Engineer: The target is a DUF302 domain-containing protein from Campylobacter: MFEHSKLAKEVNLEMRDTVVVAFGAPKAGTPLMQCEPSIALELPLKMVIYKDNDSKTVVAYRDIKDIAKSYGANCDEVVNKLSAAQSNFFKAITK

The starting antibody Fv, numbered sequentially along each chain, is: VH: QVQLVQSGAEVKKPGASVKLSCKASGFTFTNYSISWVRQAPGQGLEWMGEINVKSGTTNYAQKFQGRVTITADTSTSTAYMELSSLRSEDTAVYYCARTHPTYPGIRYLASDGGGDSWGQGTLVTVSS VL: DIQMTQSPSSLSASVGDKVTITCHASQGINFFLAWYQQKPGKAPKPLIYAADNLHSGVPSRFSGGGSGADYTLTISSLQPEDFATYYCQQYYTLPWTFGQGTKVEIK

Here is the predicted structure of the unmutated complex.
């Protein structure tokens, strides 16, 4: 977990509260990296949580389907499972 | 209070163009996208396109590509939709709605997506 | 494009009835689904986002559910003010698309 506003204060900068949560499991990530090794640059998968200027909670992430497409990775079964896991984690955070 | 106020009803002849406005208040305009959705009499909702207010990037439904232009003016917090080459089947109520922005080359999925605030609608009638 | 198909297209029910409307997407949309209520002459009113989260001010008799490609809107005890047309909308992949609508009439 990375709390960017607290880190910013350590260098005398102010920013909105922004938290990055890493999401990863070796059982899911290993088959993906076996399929396309360079995709390890994108792991662990992450989500950002912040409040917008209207005090609404925003959760954002990049879908692994889109990441894998940008790498040309042909491992649809693993990618689809990870995408479903991302959406389940997203649901848990937004509740 | 989040508000989207649209321009008044229009009556047009076939072949003309119409430009509708959607004035935003009560939120940071540049943090959102503005979508345009129409509804023909007795019909369902049809998404036409959107603009990311900050970047100016537009996305259009293929059906309207080449006829629709969506713009935003950040100085007045107003979005516009222009539809050209009007036909009788373009008779509809046109809505603007606030949506979470989209970003080119990257998909961002946010918890408050979809249309969370809508304008009152603008009737456009196209008749000969 | 992701096609959204609602069932039923219309229904009649009595005050107090439980009503369930389904929405089928032509591919999985990972909970990125919204529900709207629309009354004649009015803009659509947002009810539910992210498949099952109620918008502020929406009565608790409304609930959403489902996953993958199949989602539901449930009204646990229909009230006179609930007769309207209901739409689902996916916001997973552009272009955004709506279901055709479900008209709920009170008998």
């Amino acid at each position: 977990m990375f709390e960017h506003s607290k880190l910013a204060k350590e260098v005398n900068l102010e920013m909105r509260d922004t938290v990055v949560v890493a999401f990863g499991a070796p059982k899911a990530g290993t088959p993906l990296m076996q399929c396309e090794p360079s995709i390890a640059l994108e792991l662990p998968l992450k989500m950002v949580i912040y409040k917008d200027n209207d005090s609404k909670t925003v959760v954002a992430y990049r879908d692994i389907k889109d990441i894998a497409k940008s790498y040309g990775a042909n491992c649809d079964e693993v990618v689809n499972k990870l995408s479903a896991a991302q959406s389940n984690f997203f649901k848990a955070i937004t509740k | 209070q989040v508000q989207l106020v649209q321009s008044g009803a229009e009556v047009k002849k076939p072949g003309a163009s119409v430009k509708l406005s959607c004035k935003a208040s009560g939120f940071t305009f540049t943090n959102y996208s503005i979508s345009w959705v129409r509804q023909a009499p007795g019909q369902g909702l049809e998404w036409m396109g959107e603009i990311n207010v900050k970047s100016g990037t537009t996305n259009y439904a293929q059906k309207f590509q080449g006829r629709v232009t969506i713009t935003a003016d950040t100085s007045t917090s107003t979005a516009y939709m222009e539809l050209s080459s009007l036909r009788s089947e373009d008779t509809a109520v046109y809505y603007c709605a606030r949506t979470h922005p989209t970003y080119p080359g990257i998909r961002y999925l946010a918890s408050d997506g979809g249309g969370d605030s809508w304008g009152q609608g603008t009737l456009v009638t196209v008749s000969s | 494009d992701i096609q959204m198909t609602q069932s039923p297209s219309s229904l009649s029910a009595s005050v107090g009835d439980k009503v369930t409307i389904t929405c089928h997407a032509s591919q999985g949309i990972n909970f990125f689904l919204a529900w709207y209520q629309q009354k004649p002459g009015k803009a659509p009113k947002p009810l539910i986002y992210a498949a099952d989260n109620l918008h502020s001010g929406v009565p608790s008799r409304f609930s959403g559910g489902g996953s993958g490609a199949d989602y539901t809107l449930t009204i646990s005890s229909l009230q006179p003010e609930d007769f309207a047309t209901y739409y689902c909308q996916q916001y997973y992949t552009l272009p955004w698309t709506f279901g055709q609508g479900t008209k709920v009439e009170i008998k």

Analyst: All structures here are computer models, and the binding outcomes are predicted from them rather than measured.

Engineer: I'm thinking about VL Phe31 to Glu. Is it worth it?

Analyst: Probably not; binding is predicted to fall. In CDR-L1, the phenylalanine rests against Ser87 and Lys91 on a target helix. Glutamate keeps touching Lys91 and forms a salt bridge with it, but leaves Ser87, which hydrogen-bonds to the VL Asn30 backbone instead. The new charge pair may add little because VL Asp52 already pairs with that lysine.

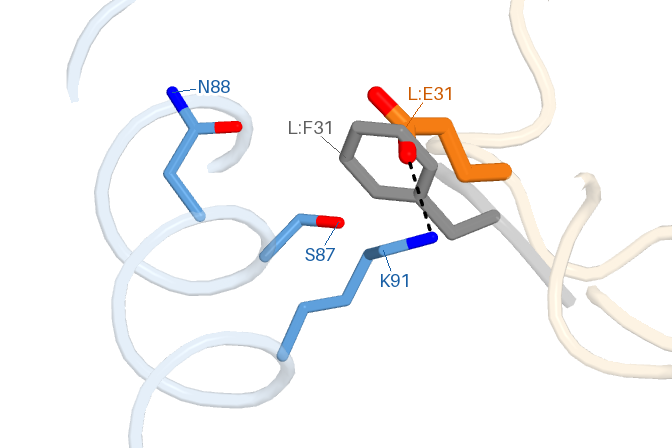
VL Phe31 to Glu beside target Ser87 and Lys91, with the old side chain gray, the new one orange and target residues blue. Dashes in these pictures mark polar contacts in a single prediction; the text follows the consensus of the predictions, so the two can differ.

Engineer: How does binding shift, if at all, with VH Ser111 to Trp?

Analyst: It isn't predicted to shift appreciably. This CDR-H3 serine touches target Phe90, whereas the much larger tryptophan lies against target Lys56. VH Leu109 gains a backbone hydrogen bond to target Val59, and VH Tyr32 swaps its bond to target Asp52 for one to Lys56. The contacts seem to be rearranged without a net benefit.

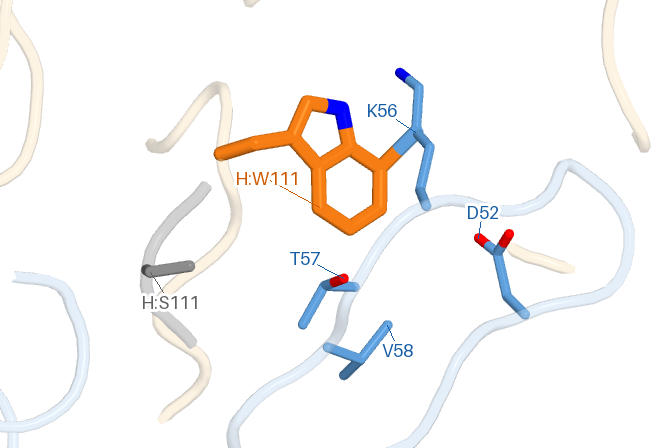
VH Ser111 to Trp near target Asp52, Lys56 and Val58, with the old binder laid onto the new pose.

Engineer: Is a variant with VH Asn31 to Asp, VH Ser111 to Val and VL Phe31 to Gly a downgrade from the reference, our best design so far?

Analyst: Yes, a predicted downgrade. In CDR-H1, the aspartate hydrogen-bonds to target Asn53, which the asparagine only grazes, but it brings negative charge close to target Asp52 and Asp54. The valine trades target Phe90 for Thr57 and Thr94, and the glycine gives up most of the contact with target Ser87 and Lys91. Repulsion is a plausible cost, though the three edits can't be separated.

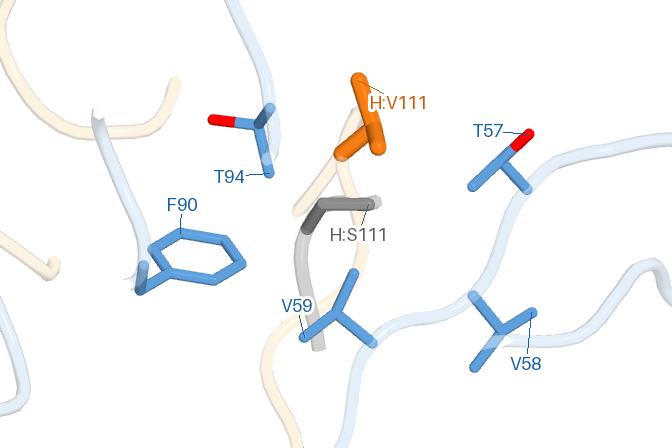
VH Ser111 to Val with target Thr57, Phe90 and Thr94.

Engineer: True or false: VH Ser33 to Thr with VL Asn30 to Ser would boost affinity.

Analyst: False; predicted affinity stays level. VH position 33 has no lasting contact with the target either way. VL Asn30 hydrogen-bonds to target Ser83 and leans on Ser87, while the shorter serine only brushes the helix. That suggests the asparagine's contacts aren't essential.

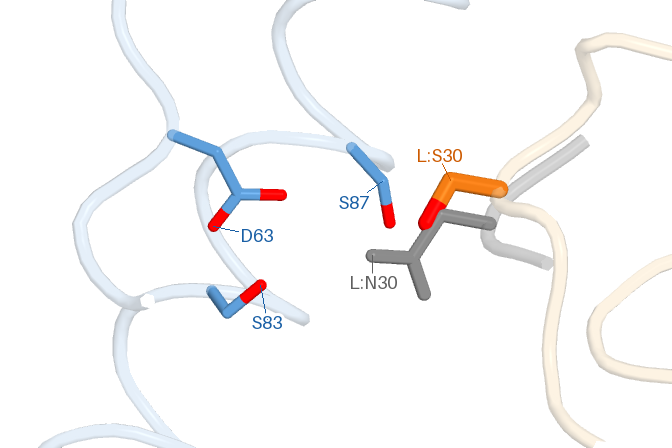
VL Asn30 to Ser near target Asp63, Ser83 and Ser87.

Engineer: Are VH Tyr108 to Phe and VH Leu109 to Met worth making together?

Analyst: Not for binding; no change is expected. Without its hydroxyl, the ring still covers target Ala60 and also meets Val58. The methionine leaves the leucine's partner, target Tyr61, for Phe90 and Thr94, and its backbone bonds to target Val59. Meanwhile VL Phe32 loses target Tyr61 and VH Tyr32 loses its bond to target Asp52, so gains and losses may cancel.

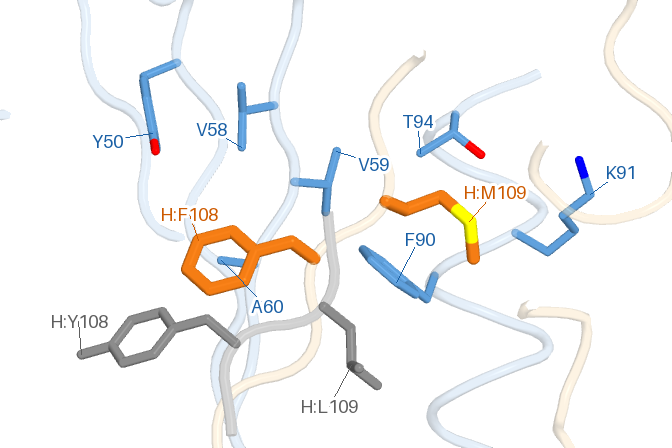
VH Tyr108 to Phe and VH Leu109 to Met with target Val58, Ala60 and Phe90, the old binder laid onto the new pose.

Engineer: Which way, if any, does binding move with VH Phe27 to Val, VH Leu109 to Lys and VH Ala110 to Val?

Analyst: Downward, by prediction. Positions 27 and 110 make only glancing contacts before and after, the former with target Asp54 and the latter around target Val58 and Val59. The lysine stays against target Tyr61 and adds a backbone hydrogen bond to it. A charge may be unwelcome on this largely nonpolar surface, but the contacts don't identify a cause.

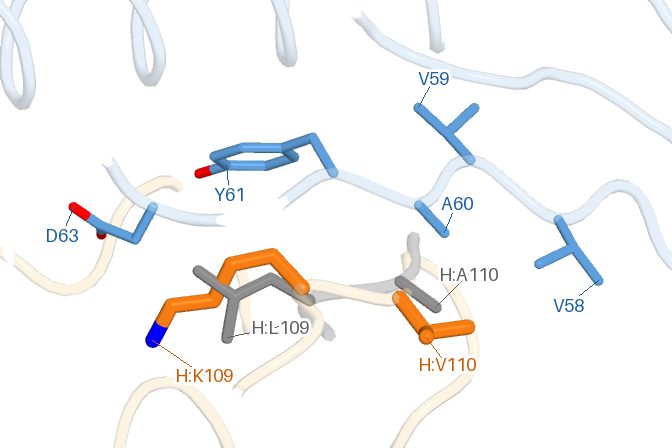
VH Leu109 to Lys and VH Ala110 to Val beside target Val58, Val59 and Tyr61.

Engineer: Should VH Leu109 to Met, VH Ala110 to Pro and VL Asn53 to Asp together count as a downgrade?

Analyst: No, essentially a lateral move in the predictions. The methionine again finds target Phe90 and the Val59 backbone, and the proline just skims target Thr57. In CDR-L2, the aspartate turns a faint contact with target Lys91 into a salt bridge. Once more, an extra acid beside that lysine comes with no overall gain.

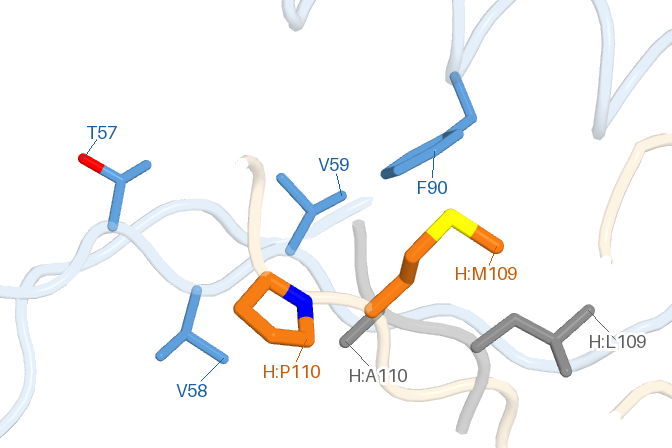
VH Leu109 to Met and VH Ala110 to Pro near target Thr57, Val59 and Phe90, the old binder laid onto the new pose.

Engineer: True or false: VH Leu109 to Ser with VL Asn53 to Tyr would raise affinity.

Analyst: True; predicted affinity goes up, and this variant becomes the reference. The serine leaves target Tyr61, touches Phe90 and bonds to Val59 backbone to backbone. The tyrosine reaches much further than the asparagine, lying against target Lys91 and Lys95 and hydrogen-bonding to the Lys91 backbone. An aromatic ring suits the long hydrocarbon stems of lysines. Elsewhere, VH Asn31 replaces VH Tyr32 in bonding to target Asp52, and VH Asp116 loses its salt bridge to target Lys56. Either edit could contribute to the gain.

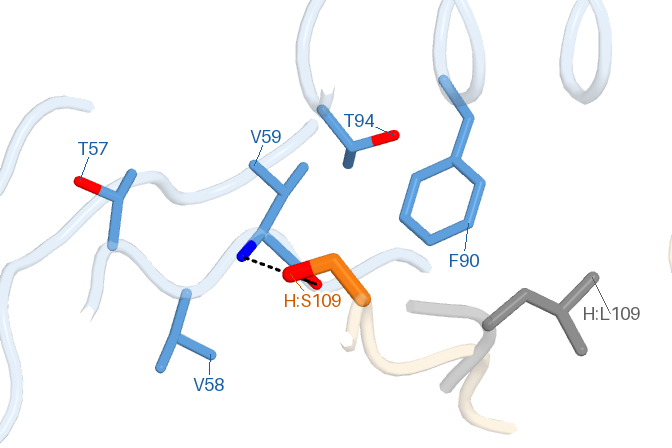
VH Leu109 to Ser with target Val59, Phe90 and Thr94, the old binder laid onto the new pose.

Engineer: What about VL Tyr53 to Ser on that reference? Worth it?

Analyst: Probably not; weaker binding is predicted. Serine keeps a hydroxyl, but it hardly reaches target Lys91, and both the backbone bond and the Lys95 contact disappear. Since this is the only edit, it suggests that the tyrosine's ring and reach matter.

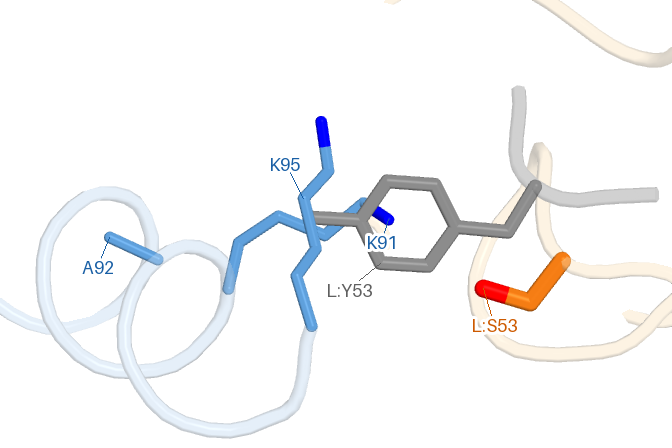
VL Tyr53 to Ser near target Lys91, Ala92 and Lys95.

Engineer: How does binding respond to VH Arg107 to Pro, VH Tyr108 to Val and VH Ala110 to Leu?

Analyst: It is predicted to drop sharply, and the model can't place the binder reliably. In the reference, Arg107 forms salt bridges with target Asp63 and Asp66 and a backbone bond with Tyr61. VH Tyr108 covers target Val58 and Ala60, while VH Ala110 has no stable partner. Proline lacks both the charge and a backbone NH, and valine lacks the ring. Those losses could undo the loop's hold, but no single edit can be blamed.

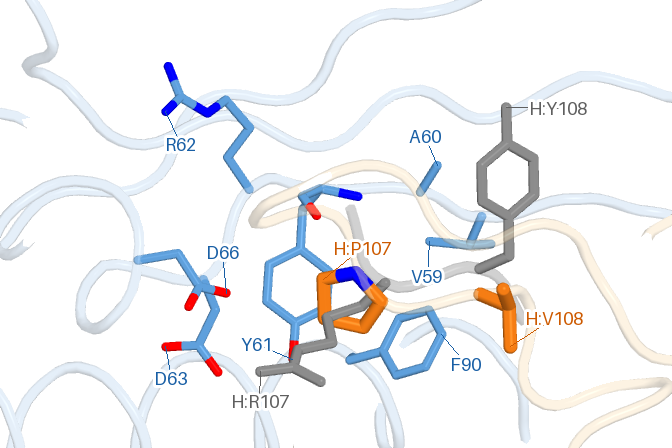
VH Arg107 to Pro and VH Tyr108 to Val with target Ala60, Tyr61, Asp63 and Asp66.

Engineer: Would VH Gly105 to Arg, VH Ser109 to Thr and VL Asn30 to Tyr be a downgrade?

Analyst: Yes, a large predicted downgrade, again without a trustworthy pose. In the reference, Gly105 skims target Tyr61 through Asp63, Ser109 pairs with target Val59, and Asn30 bonds to target Ser83 and Ser87. All three replacements are bulkier, so crowding is possible, but there are no dependable new contacts to judge from.

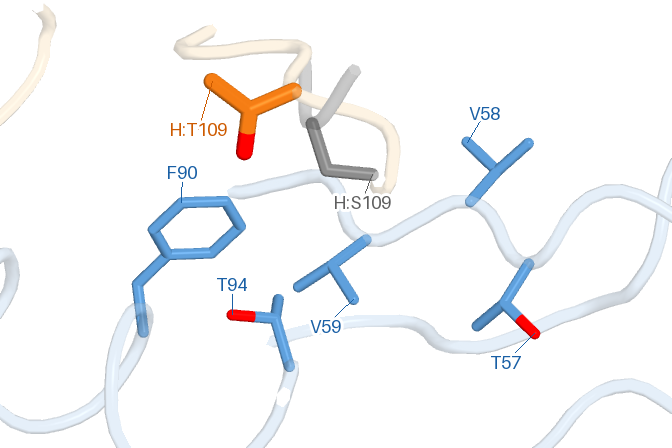
VH Ser109 to Thr near target Val59, Phe90 and Thr94.

Engineer: True or false: VH Phe27 to Arg would strengthen binding.

Analyst: False; predicted affinity goes down. The phenylalanine only grazes target Asp54, and the arginine finds no consistent partner despite the nearby acids. VH Thr28 loses both hydrogen bonds to target Asp54, and VH Asn31 loses its bond to target Asp52, although VH Tyr32 and VL Tyr53 each gain a bond. Phe27 may help hold CDR-H1 in shape, which would fit the decline in the variant carrying valine there.

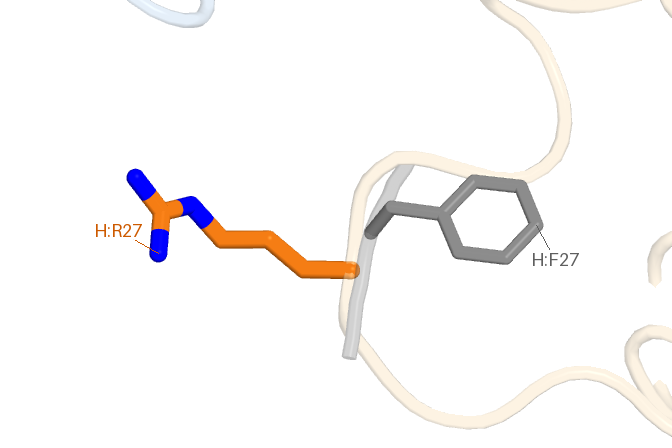
VH Phe27 to Arg, the old binder laid onto the new pose, with no target residue close enough to be drawn.

Engineer: Is VH Ala110 to Leu worth it on its own?

Analyst: Probably, yes. A gain is predicted, and this becomes the reference. Where the alanine has no regular contact, leucine lightly touches target Asp52, Lys56, Thr57 and Val58, and VH Ile106 settles against target Arg62. The longer nonpolar side chain may fill space along the strand, though such light contacts explain the gain only partly. The same edit appears in the variant with VH Pro107 and Val108, which shows how companions can hide a useful edit.

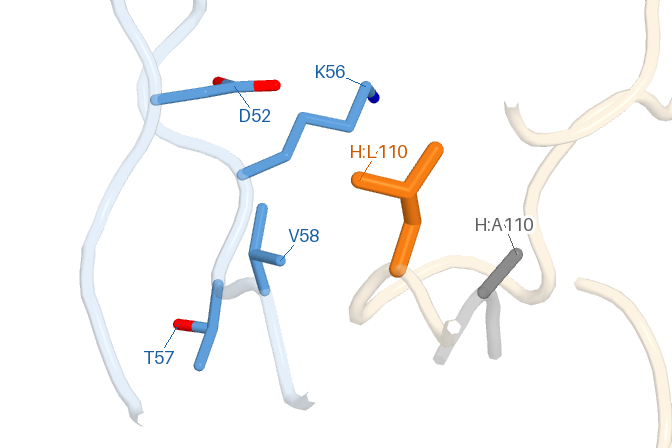
VH Ala110 to Leu with target Asp52, Lys56, Thr57 and Val58.

Engineer: Does binding shift with VH Ile106 to Val, VH Ser111 to Val and VL Phe31 to Gly?

Analyst: It is expected to shift downward. Shortening Ile106 loosens its contact with target Arg62. Val111 keeps the serine's backbone pairing with target Thr57 and trades the hydroxyl's hydrogen bond for nonpolar contact with target Val59 and Thr94. The glycine abandons target Lys91, and VH Asn31 loses its bond to target Asp52. Several small losses may add up.

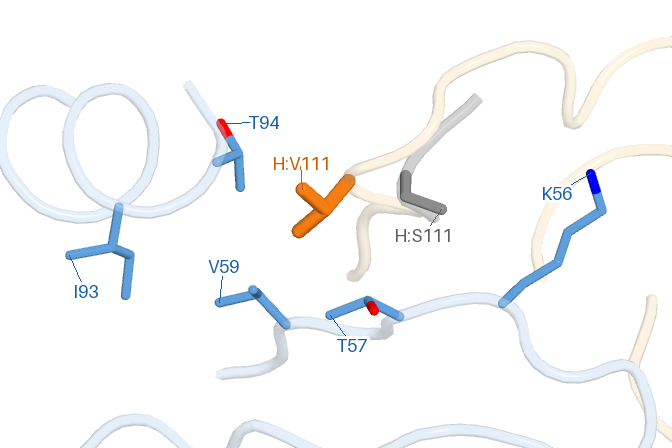
VH Ser111 to Val beside target Thr57, Val59 and Thr94.

Engineer: Is VH Ser111 to Val with VH Gly113 to Asp and VL Phe31 to Gly a downgrade from the reference?

Analyst: No, a predicted upgrade, and all three edits are kept. Val111 retains the backbone pairing with target Thr57 and reaches Thr94, while VL Gly31 again makes no lasting contact. VH Asp113 forms a salt bridge with target Lys56, which the glycine doesn't engage. It takes over that role from VH Asp112, whose backbone now bonds to target Thr94. VH Arg107 gains target Phe90, though VH Ile106 loses Arg62. The previous variant shares two of these edits, so the difference lies in adding Asp113, keeping Ile106, or both.

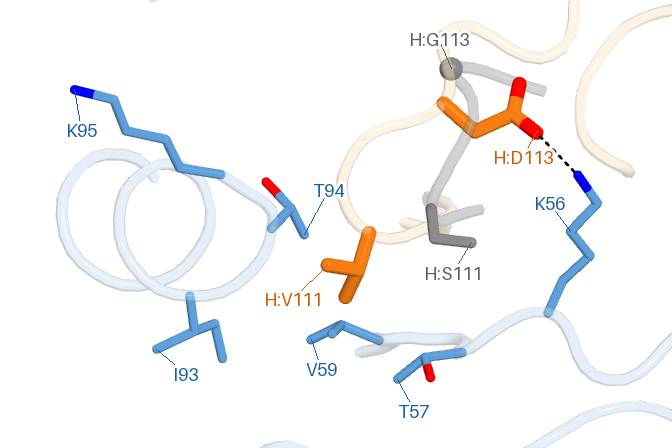
VH Ser111 to Val and VH Gly113 to Asp with target Lys56, Thr57 and Thr94.

Engineer: Which design comes out best, and what does this target want?

Analyst: That last variant, which is predicted to bind far better than the start, with a confidently modeled interface. It carries Ser109, Leu110, Val111 and Asp113 in VH, and Gly31 and Tyr53 in VL: VH: QVQLVQSGAEVKKPGASVKLSCKASGFTFTNYSISWVRQAPGQGLEWMGEINVKSGTTNYAQKFQGRVTITADTSTSTAYMELSSLRSEDTAVYYCARTHPTYPGIRYSLVDDGGDSWGQGTLVTVSS VL: DIQMTQSPSSLSASVGDKVTITCHASQGINGFLAWYQQKPGKAPKPLIYAADYLHSGVPSRFSGGGSGADYTLTISSLQPEDFATYYCQQYYTLPWTFGQGTKVEIK

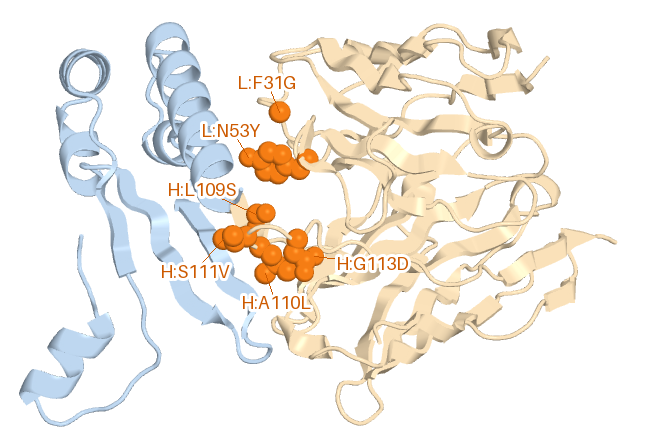
The whole final complex, with the target pale blue, the binder pale orange and side chains that differ from the start as orange spheres.

Analyst: The predictions favor a CDR-H3 that runs along the target's strand, with the backbones of VH Arg107, Ser109 and Val111 bonding to target Tyr61, Val59 and Thr57. They favor a positive side chain at VH 107 for target Asp63, an aromatic at VH 108 and leucine at VH 110 around target Val58, and an acid near target Lys56, supplied by VH Asp113. Small side chains serve at VH 109 and 111, though larger ones are tolerated in the starting design.

On the target's helix, the models favor VL Tyr53 across Lys91 and Lys95, with VL Asp52 as the charge partner for Lys91 and VL Phe32 against Ser87 and Phe90. In CDR-H1, they favor neutral polar groups at VH 28 and 31 facing target Asp52, Asn53 and Asp54.

The predictions argue against replacing VH Phe27 or shrinking VL Tyr53, and show no reward for more acids around target Lys91. With less certainty, since those edits come in groups, they also disfavor an acid at VH 31, lysine at VH 109, removing VH Arg107 and Tyr108, and adding bulk at VH 105 and VL 30.